# Nanobody substitutions against a Pseudomonas DUF1799 protein

The site on this DUF1799 domain-containing protein from Pseudomonas posed a mixed chemical problem. Its largely helical surface set aromatic rings, methionines and small alanines among acidic side chains, so a binder had to cover nonpolar patches without stripping nearby carboxylates of their polar partners.

Target sequence: MTPTDLPEQTVEVWPDAWPAFRLFEALGTQWRQGSGRPTGLDYGVVPAVASMLGIDRHALAALFSDLRVMEAEALAAMAETAE

Starting nanobody (VHH): QVQLQESGGGLVQPGGSLRLSCAASGSLSSFLYVGWYRQDPGKGRELVALIFRRGHTVYAGSVKGRFTISRDNAKNTVYLEMSSLKPEDTAVYYCNAMRLSIGGGRTDFWGQGTQVTVSS

All structures here were modeled, and every effect on binding is a prediction drawn from them. Numbering is sequential along each chain and follows no antibody scheme. Substitutions always refer to the binder. Each variant was built from and compared with the reference, the best design up to that point, which at first was the starting nanobody.

## L32V/Y33E/L100R

Predicted affinity decreased sharply with L32V/Y33E/L100R. In the reference, CDR1 residue L32 lay against target F24, E73 and A74, while its neighbor Y33 met target F21 and hydrogen-bonded to target E25. In CDR3, L100 covered target A74 and M78. The variant could not be placed reliably. Shortening one nonpolar side chain and putting charges on two others, including a carboxylate beside target E25, plausibly spoiled the fit.

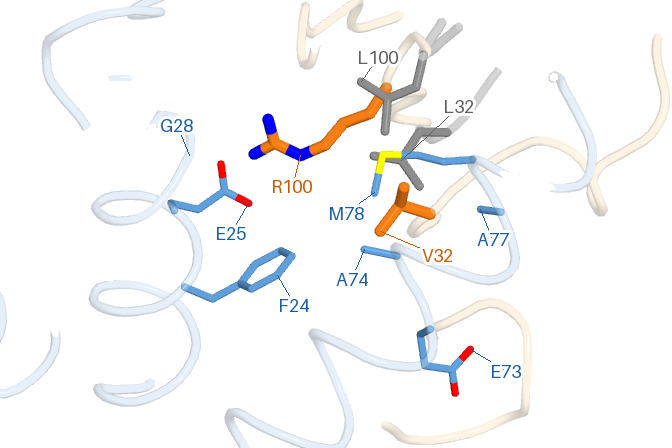
L100R and L32V, with old side chains in gray, new ones in orange and target residues, including F24, E73, A74 and M78, in blue. Dashes in these pictures mark polar contacts in a single prediction; the text goes by what most predictions agree on, which may be fewer bonds.

## S101Q

S101Q left predicted affinity about where it was and was not kept. This CDR3 serine only grazed target M78 and T81, and glutamine grazed M78 alone. A longer neutral polar side chain apparently had little to gain at this edge.

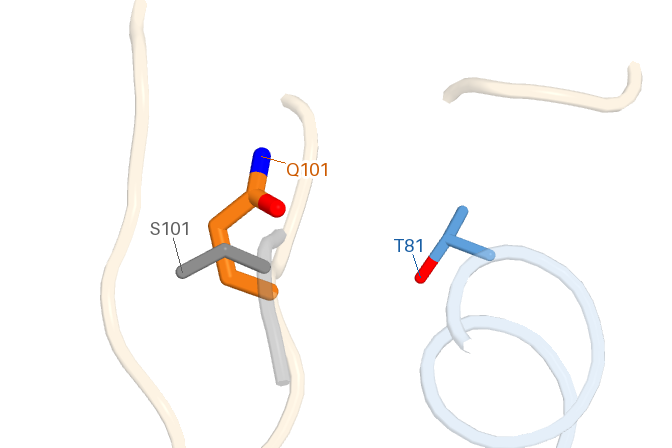
S101Q beside target T81.

## Y33F/I102L/G103D

The Y33F/I102L/G103D variant ranked level with the reference, which stayed in place. Binder F33 kept the contact with target F21 but lost the hydrogen bond to E25, suggesting that the ring mattered more than its hydroxyl. In CDR3, L102 touched target T81 as well as A82, and position 103 remained peripheral.

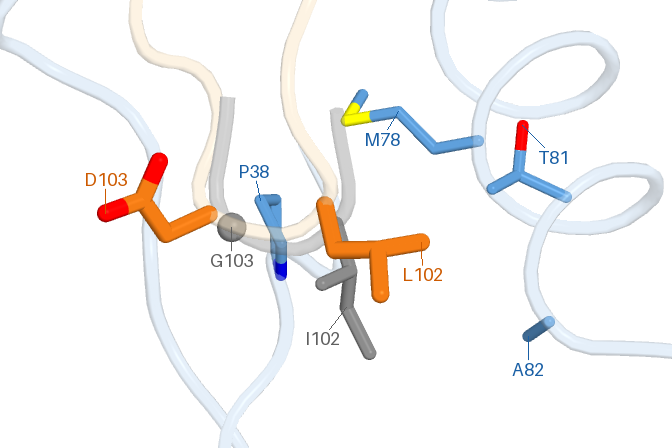
I102L and G103D with target P38, M78, T81 and A82.

## Y33F/F52V/R53K

Y33F/F52V/R53K came out behind in the prediction. In the reference CDR2, F52 spanned target F21, M70 and E73, and R53 rested on target A77 while forming a salt bridge with E80. No dependable pose emerged for the variant. Since Y33F had been tolerated in another combination, the CDR2 substitutions were the likelier cause: valine could hardly fill the space of a phenyl ring, and lysine might have altered the salt bridge.

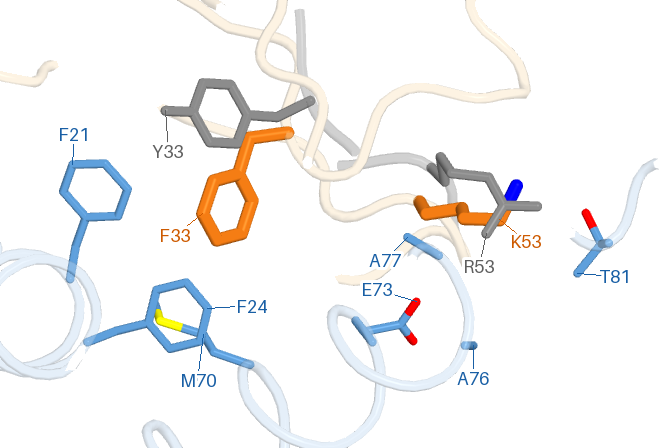
R53K and Y33F with target residues including F21, E73 and A77.

## L50Y

On its own, L50Y decreased predicted affinity. The CDR2 leucine had sat against target F21, and with tyrosine the binding geometry became uncertain. The space probably suited a compact aliphatic group better than a large ring with a polar tip.

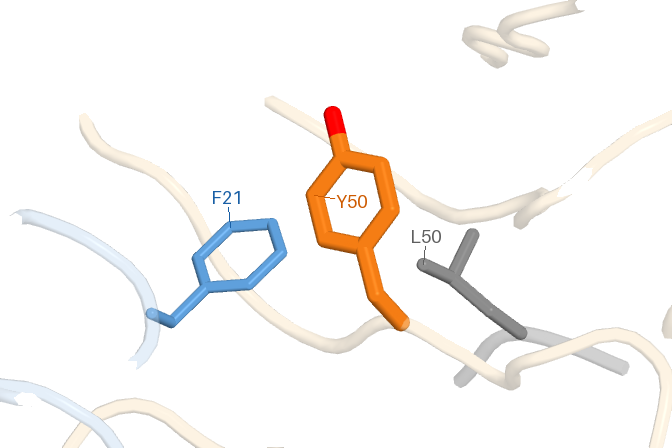
L50Y next to target F21.

## Y33F/S101H/R106S

With Y33F/S101H/R106S, the design ranked lower and had no trustworthy pose. The substitutions removed two polar partners of target E25, the hydroxyl of binder Y33 and the salt-bridging R106 of CDR3. Leaving that carboxylate unpaired was a plausible cost, although an effect of histidine at the peripheral position 101 could not be excluded.

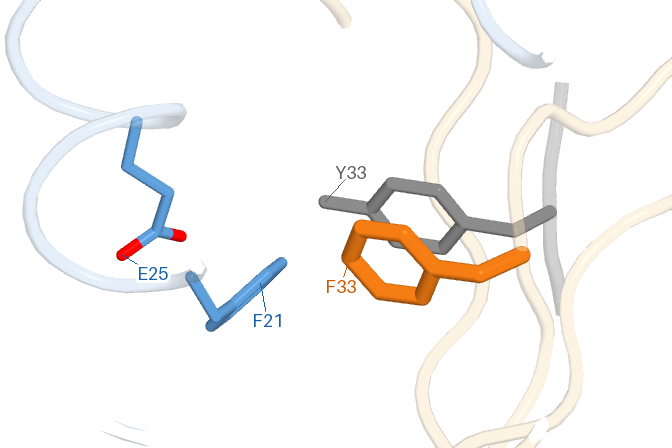
Y33F with target F21 and E25.

## S101D

S101D increased predicted affinity, and this variant became the reference. Like serine, the CDR3 aspartate only brushed target M78 and T81. The gain belonged to this single substitution, but the contacts did not explain it.

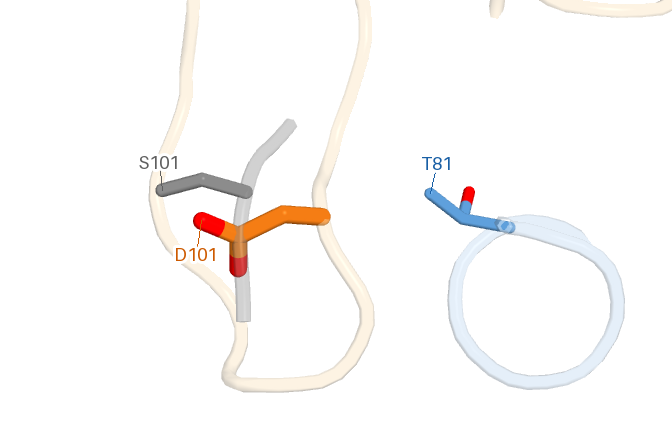
S101D beside target T81.

## Y33Q/R54Y/T57W

Y33Q/R54Y/T57W ranked far lower than the new reference. Binder Y33 had engaged target F21 and E25. In CDR2, R54 had lain against target E73 with a backbone hydrogen bond, and T57 had skimmed target A17. The variant gave no reliable complex, so the loss of the ring at 33 and crowding by two new aromatics both remained possible causes.

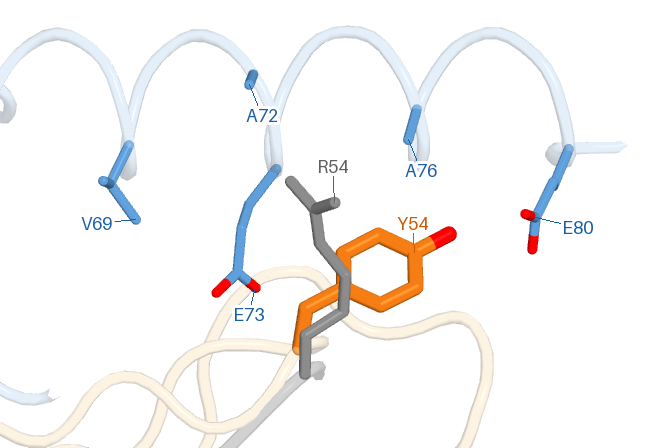
R54Y, with the variant laid onto the earlier design's pose, near target V69, A72, E73, A76 and E80.

## Y33F/R54G/G104H

Predicted affinity held steady with Y33F/R54G/G104H, and the reference was retained. Binder F33 again kept target F21, and G54 preserved the backbone hydrogen bond to target E73, an interaction that needs no side chain. In CDR3, position 104 stayed marginal while I102 picked up target M78.

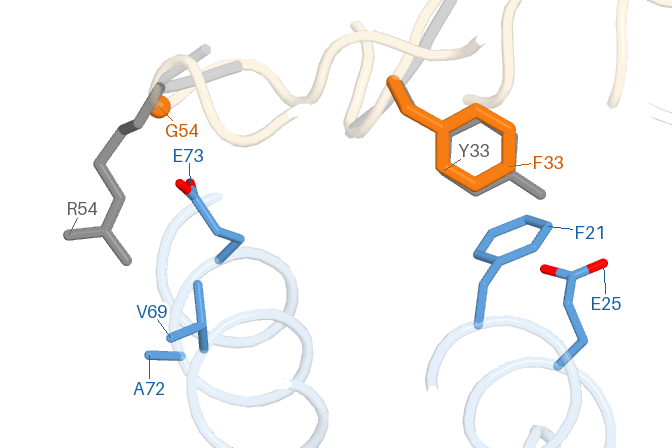
Y33F and R54G with target F21, E25, V69, A72 and E73.

## S30K/R53I/H56Y

S30K/R53I/H56Y came out ahead in the prediction, and all three substitutions were carried forward. In CDR1, K30 reached target E80, where serine had made no lasting contact. In CDR2, I53 gave up the salt bridge to E80 but lay against target E73 and A77, keeping its backbone hydrogen bond. Binder H56 had rested only on target V69, whereas Y56 also covered M70 and E73 and hydrogen-bonded to D66.

Elsewhere, binder R54 gained target A76, while binder V58 and I102 lost target F21 and R37, respectively. Tyrosine seemed well suited to a nonpolar stretch ending in an acid, and lysine may have replaced the positive charge near E80, but no substitution was tested alone.

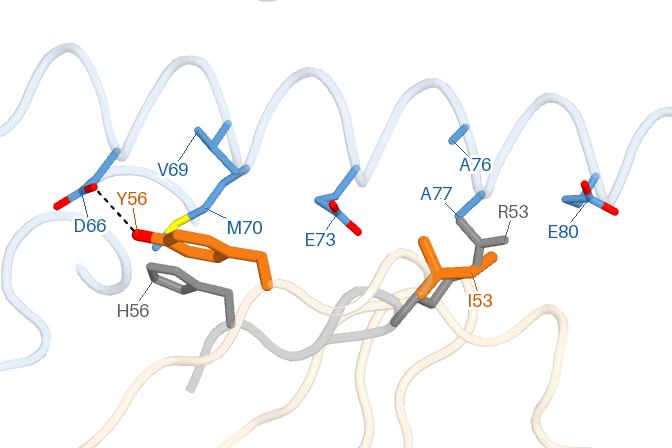
H56Y and R53I with target residues including D66, V69, M70, E73 and A77.

## Y56I/V58P/R106D

Predicted affinity decreased for Y56I/V58P/R106D. Binder I56 lost target M70 and the hydrogen bond to D66, though it reached W14. Also in CDR2, P58 traded target W18 for W14 and A17. Binder D106 lost the salt bridge to target E25, and Y33 no longer lay against that glutamate. The new contacts apparently did not make up for the lost pairing with two target acids.

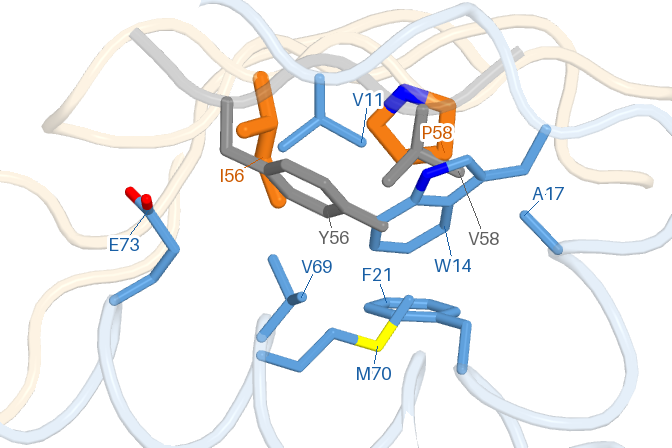
Y56I and V58P with target residues including W14, A17, V69 and E73.

## L50F/F52K/D101Y

The L50F/F52K/D101Y variant came out far behind in the prediction and adopted a different pose. Binder L50 and F52 had both pressed on target F21. Now F50 had no persistent partner, K52 merely grazed target V69, and Y101 skimmed target F24 and A74. Extra bulk at 50 and a charge in place of the ring at 52 probably disrupted the nonpolar center.

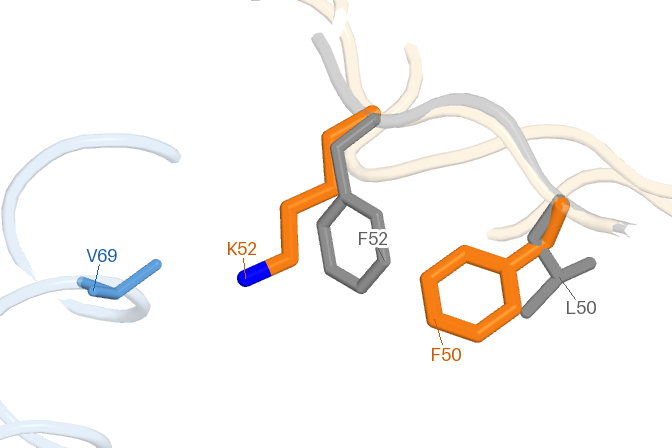
F52K and L50F near target V69, with the old binder laid onto the new pose.

## I53L/I102F/G104I

I53L/I102F/G104I made little difference to the ranking and was not adopted. Binder L53 kept target A77 and the backbone hydrogen bond to E73. In CDR3, F102 left target T81 and A82 for Q33, G36, R37, P38 and M78, while I104 found no stable partner. Binder D101 gained a hydrogen bond to target T81, and binder K30 lost target E80. The ring's wider reach thus came with no net predicted benefit.

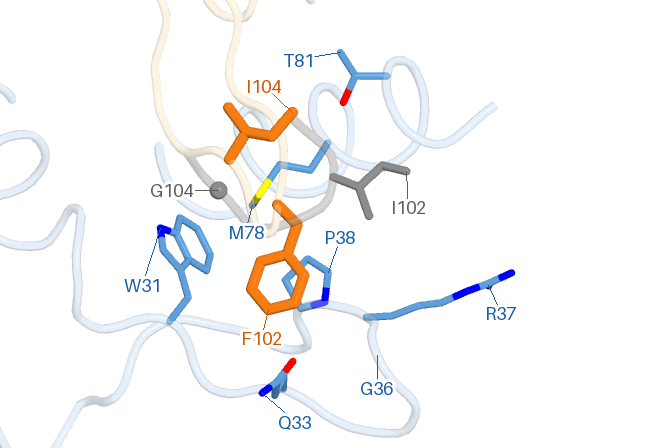
I102F and G104I with target residues including Q33, G36, R37, P38 and M78.

## V58I/L100I/T107D

V58I/L100I/T107D ranked about even with the reference and did not replace it. Binder I58 moved from target W18 to A17 and F21. In CDR3, I100 kept target M78, exchanged A74 for A77 and lost a backbone hydrogen bond to T81, while position 107 stayed off the interface. The isoleucines appeared to swap one nonpolar fit for another.

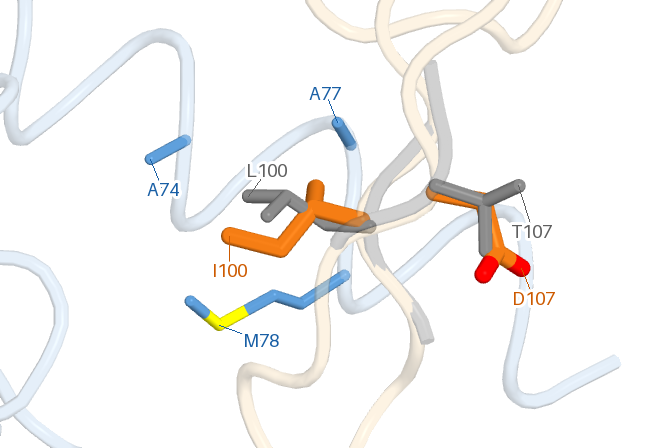
L100I and T107D with target A74, A77 and M78.

## L50P/F52A/Y59H

L50P/F52A/Y59H ranked lower, and the pose shifted. Binder P50 still met target F21, along with W18, but A52 lost the ring's contacts with target F21, M70 and E73. Binder position 59, in CDR2, moved from the fringe of target A17 and W18 onto D66. Among other rearrangements, the hydrogen bond to target E25 passed from binder Y33 to Y37. The space vacated at 52, or backbone strain from proline, may have driven the shift.

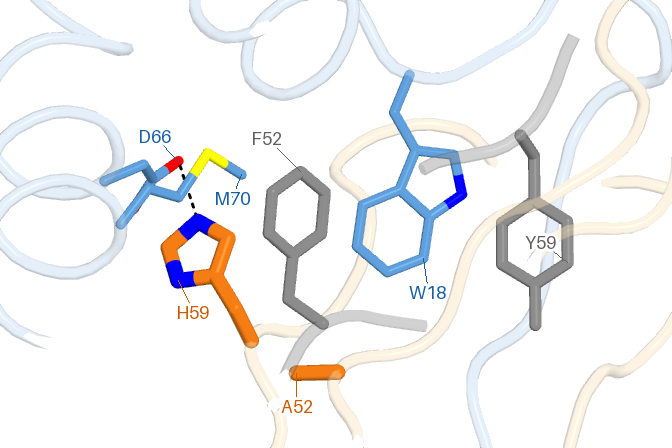
Y59H and F52A near target W18, D66 and M70, with the old binder laid onto the new pose.

## F31L/V58I/L100I

Predicted affinity increased with F31L/V58I/L100I, which became the reference. Binder I58 kept target W18 and added F21 and M70. Binder I100 covered target A77 and M78, this time retaining the backbone hydrogen bond to T81, and I102 gained target R37 and its own backbone hydrogen bond to T81.

The same two isoleucines had brought no gain alongside T107D. CDR1 position 31 made no lasting target contact before or after, so F31L may have helped indirectly, or T107D may have masked a benefit. The contacts did not settle which.

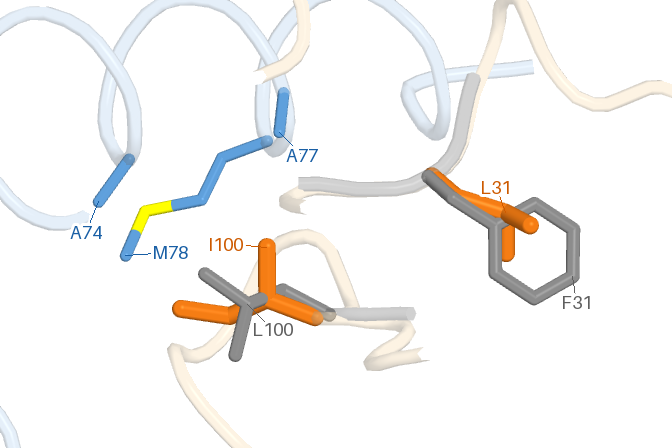
L100I and F31L with target A74, A77 and M78.

## S30K/F31L/R53I/H56Y/V58I/L100I/S101D combined

The best design overall carried these seven substitutions. It ranked far higher than the starting nanobody, although confidence in its modeled interface was only moderate.

Final sequence: QVQLQESGGGLVQPGGSLRLSCAASGSLSKLLYVGWYRQDPGKGRELVALIFIRGYTIYAGSVKGRFTISRDNAKNTVYLEMSSLKPEDTAVYYCNAMRIDIGGGRTDFWGQGTQVTVSS

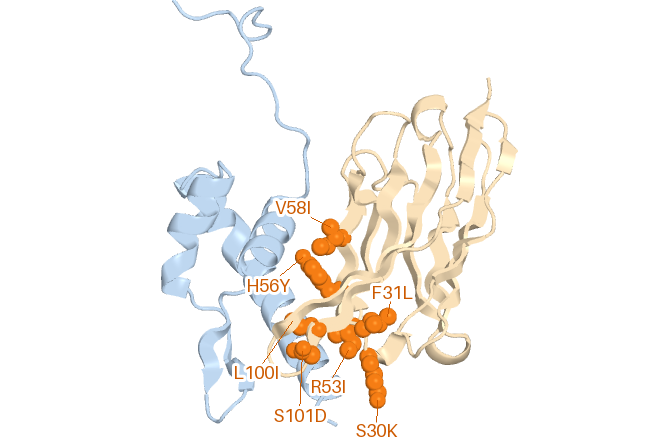
The whole final complex, with the target in pale blue, the binder in pale orange and side chains that differ from the start as orange spheres.

## What the predictions favored

The predictions favored a nonpolar center over target W18, F21 and M70, formed by the binder's framework L47 together with L50, F52, I58 and an aromatic ring at 33. Along the target helix from E73 to T81, they favored aliphatic side chains at binder positions 32, 53 and 100, supported by backbone hydrogen bonds from CDR2 and CDR3. The surrounding acids had polar or basic partners: binder Y33 and R106 for target E25, Y56 for D66, R54 for E73 and K30 near E80. Aspartate was favored at binder position 101, for no evident structural reason.

The clearest thing to avoid was tyrosine at binder position 50, the only unfavorable substitution tested alone. Every variant that replaced F52 or R106, or put a nonaromatic polar residue at 33, also ranked lower, though always with other substitutions present. Binder positions 102 to 104 accepted varied side chains with little predicted effect.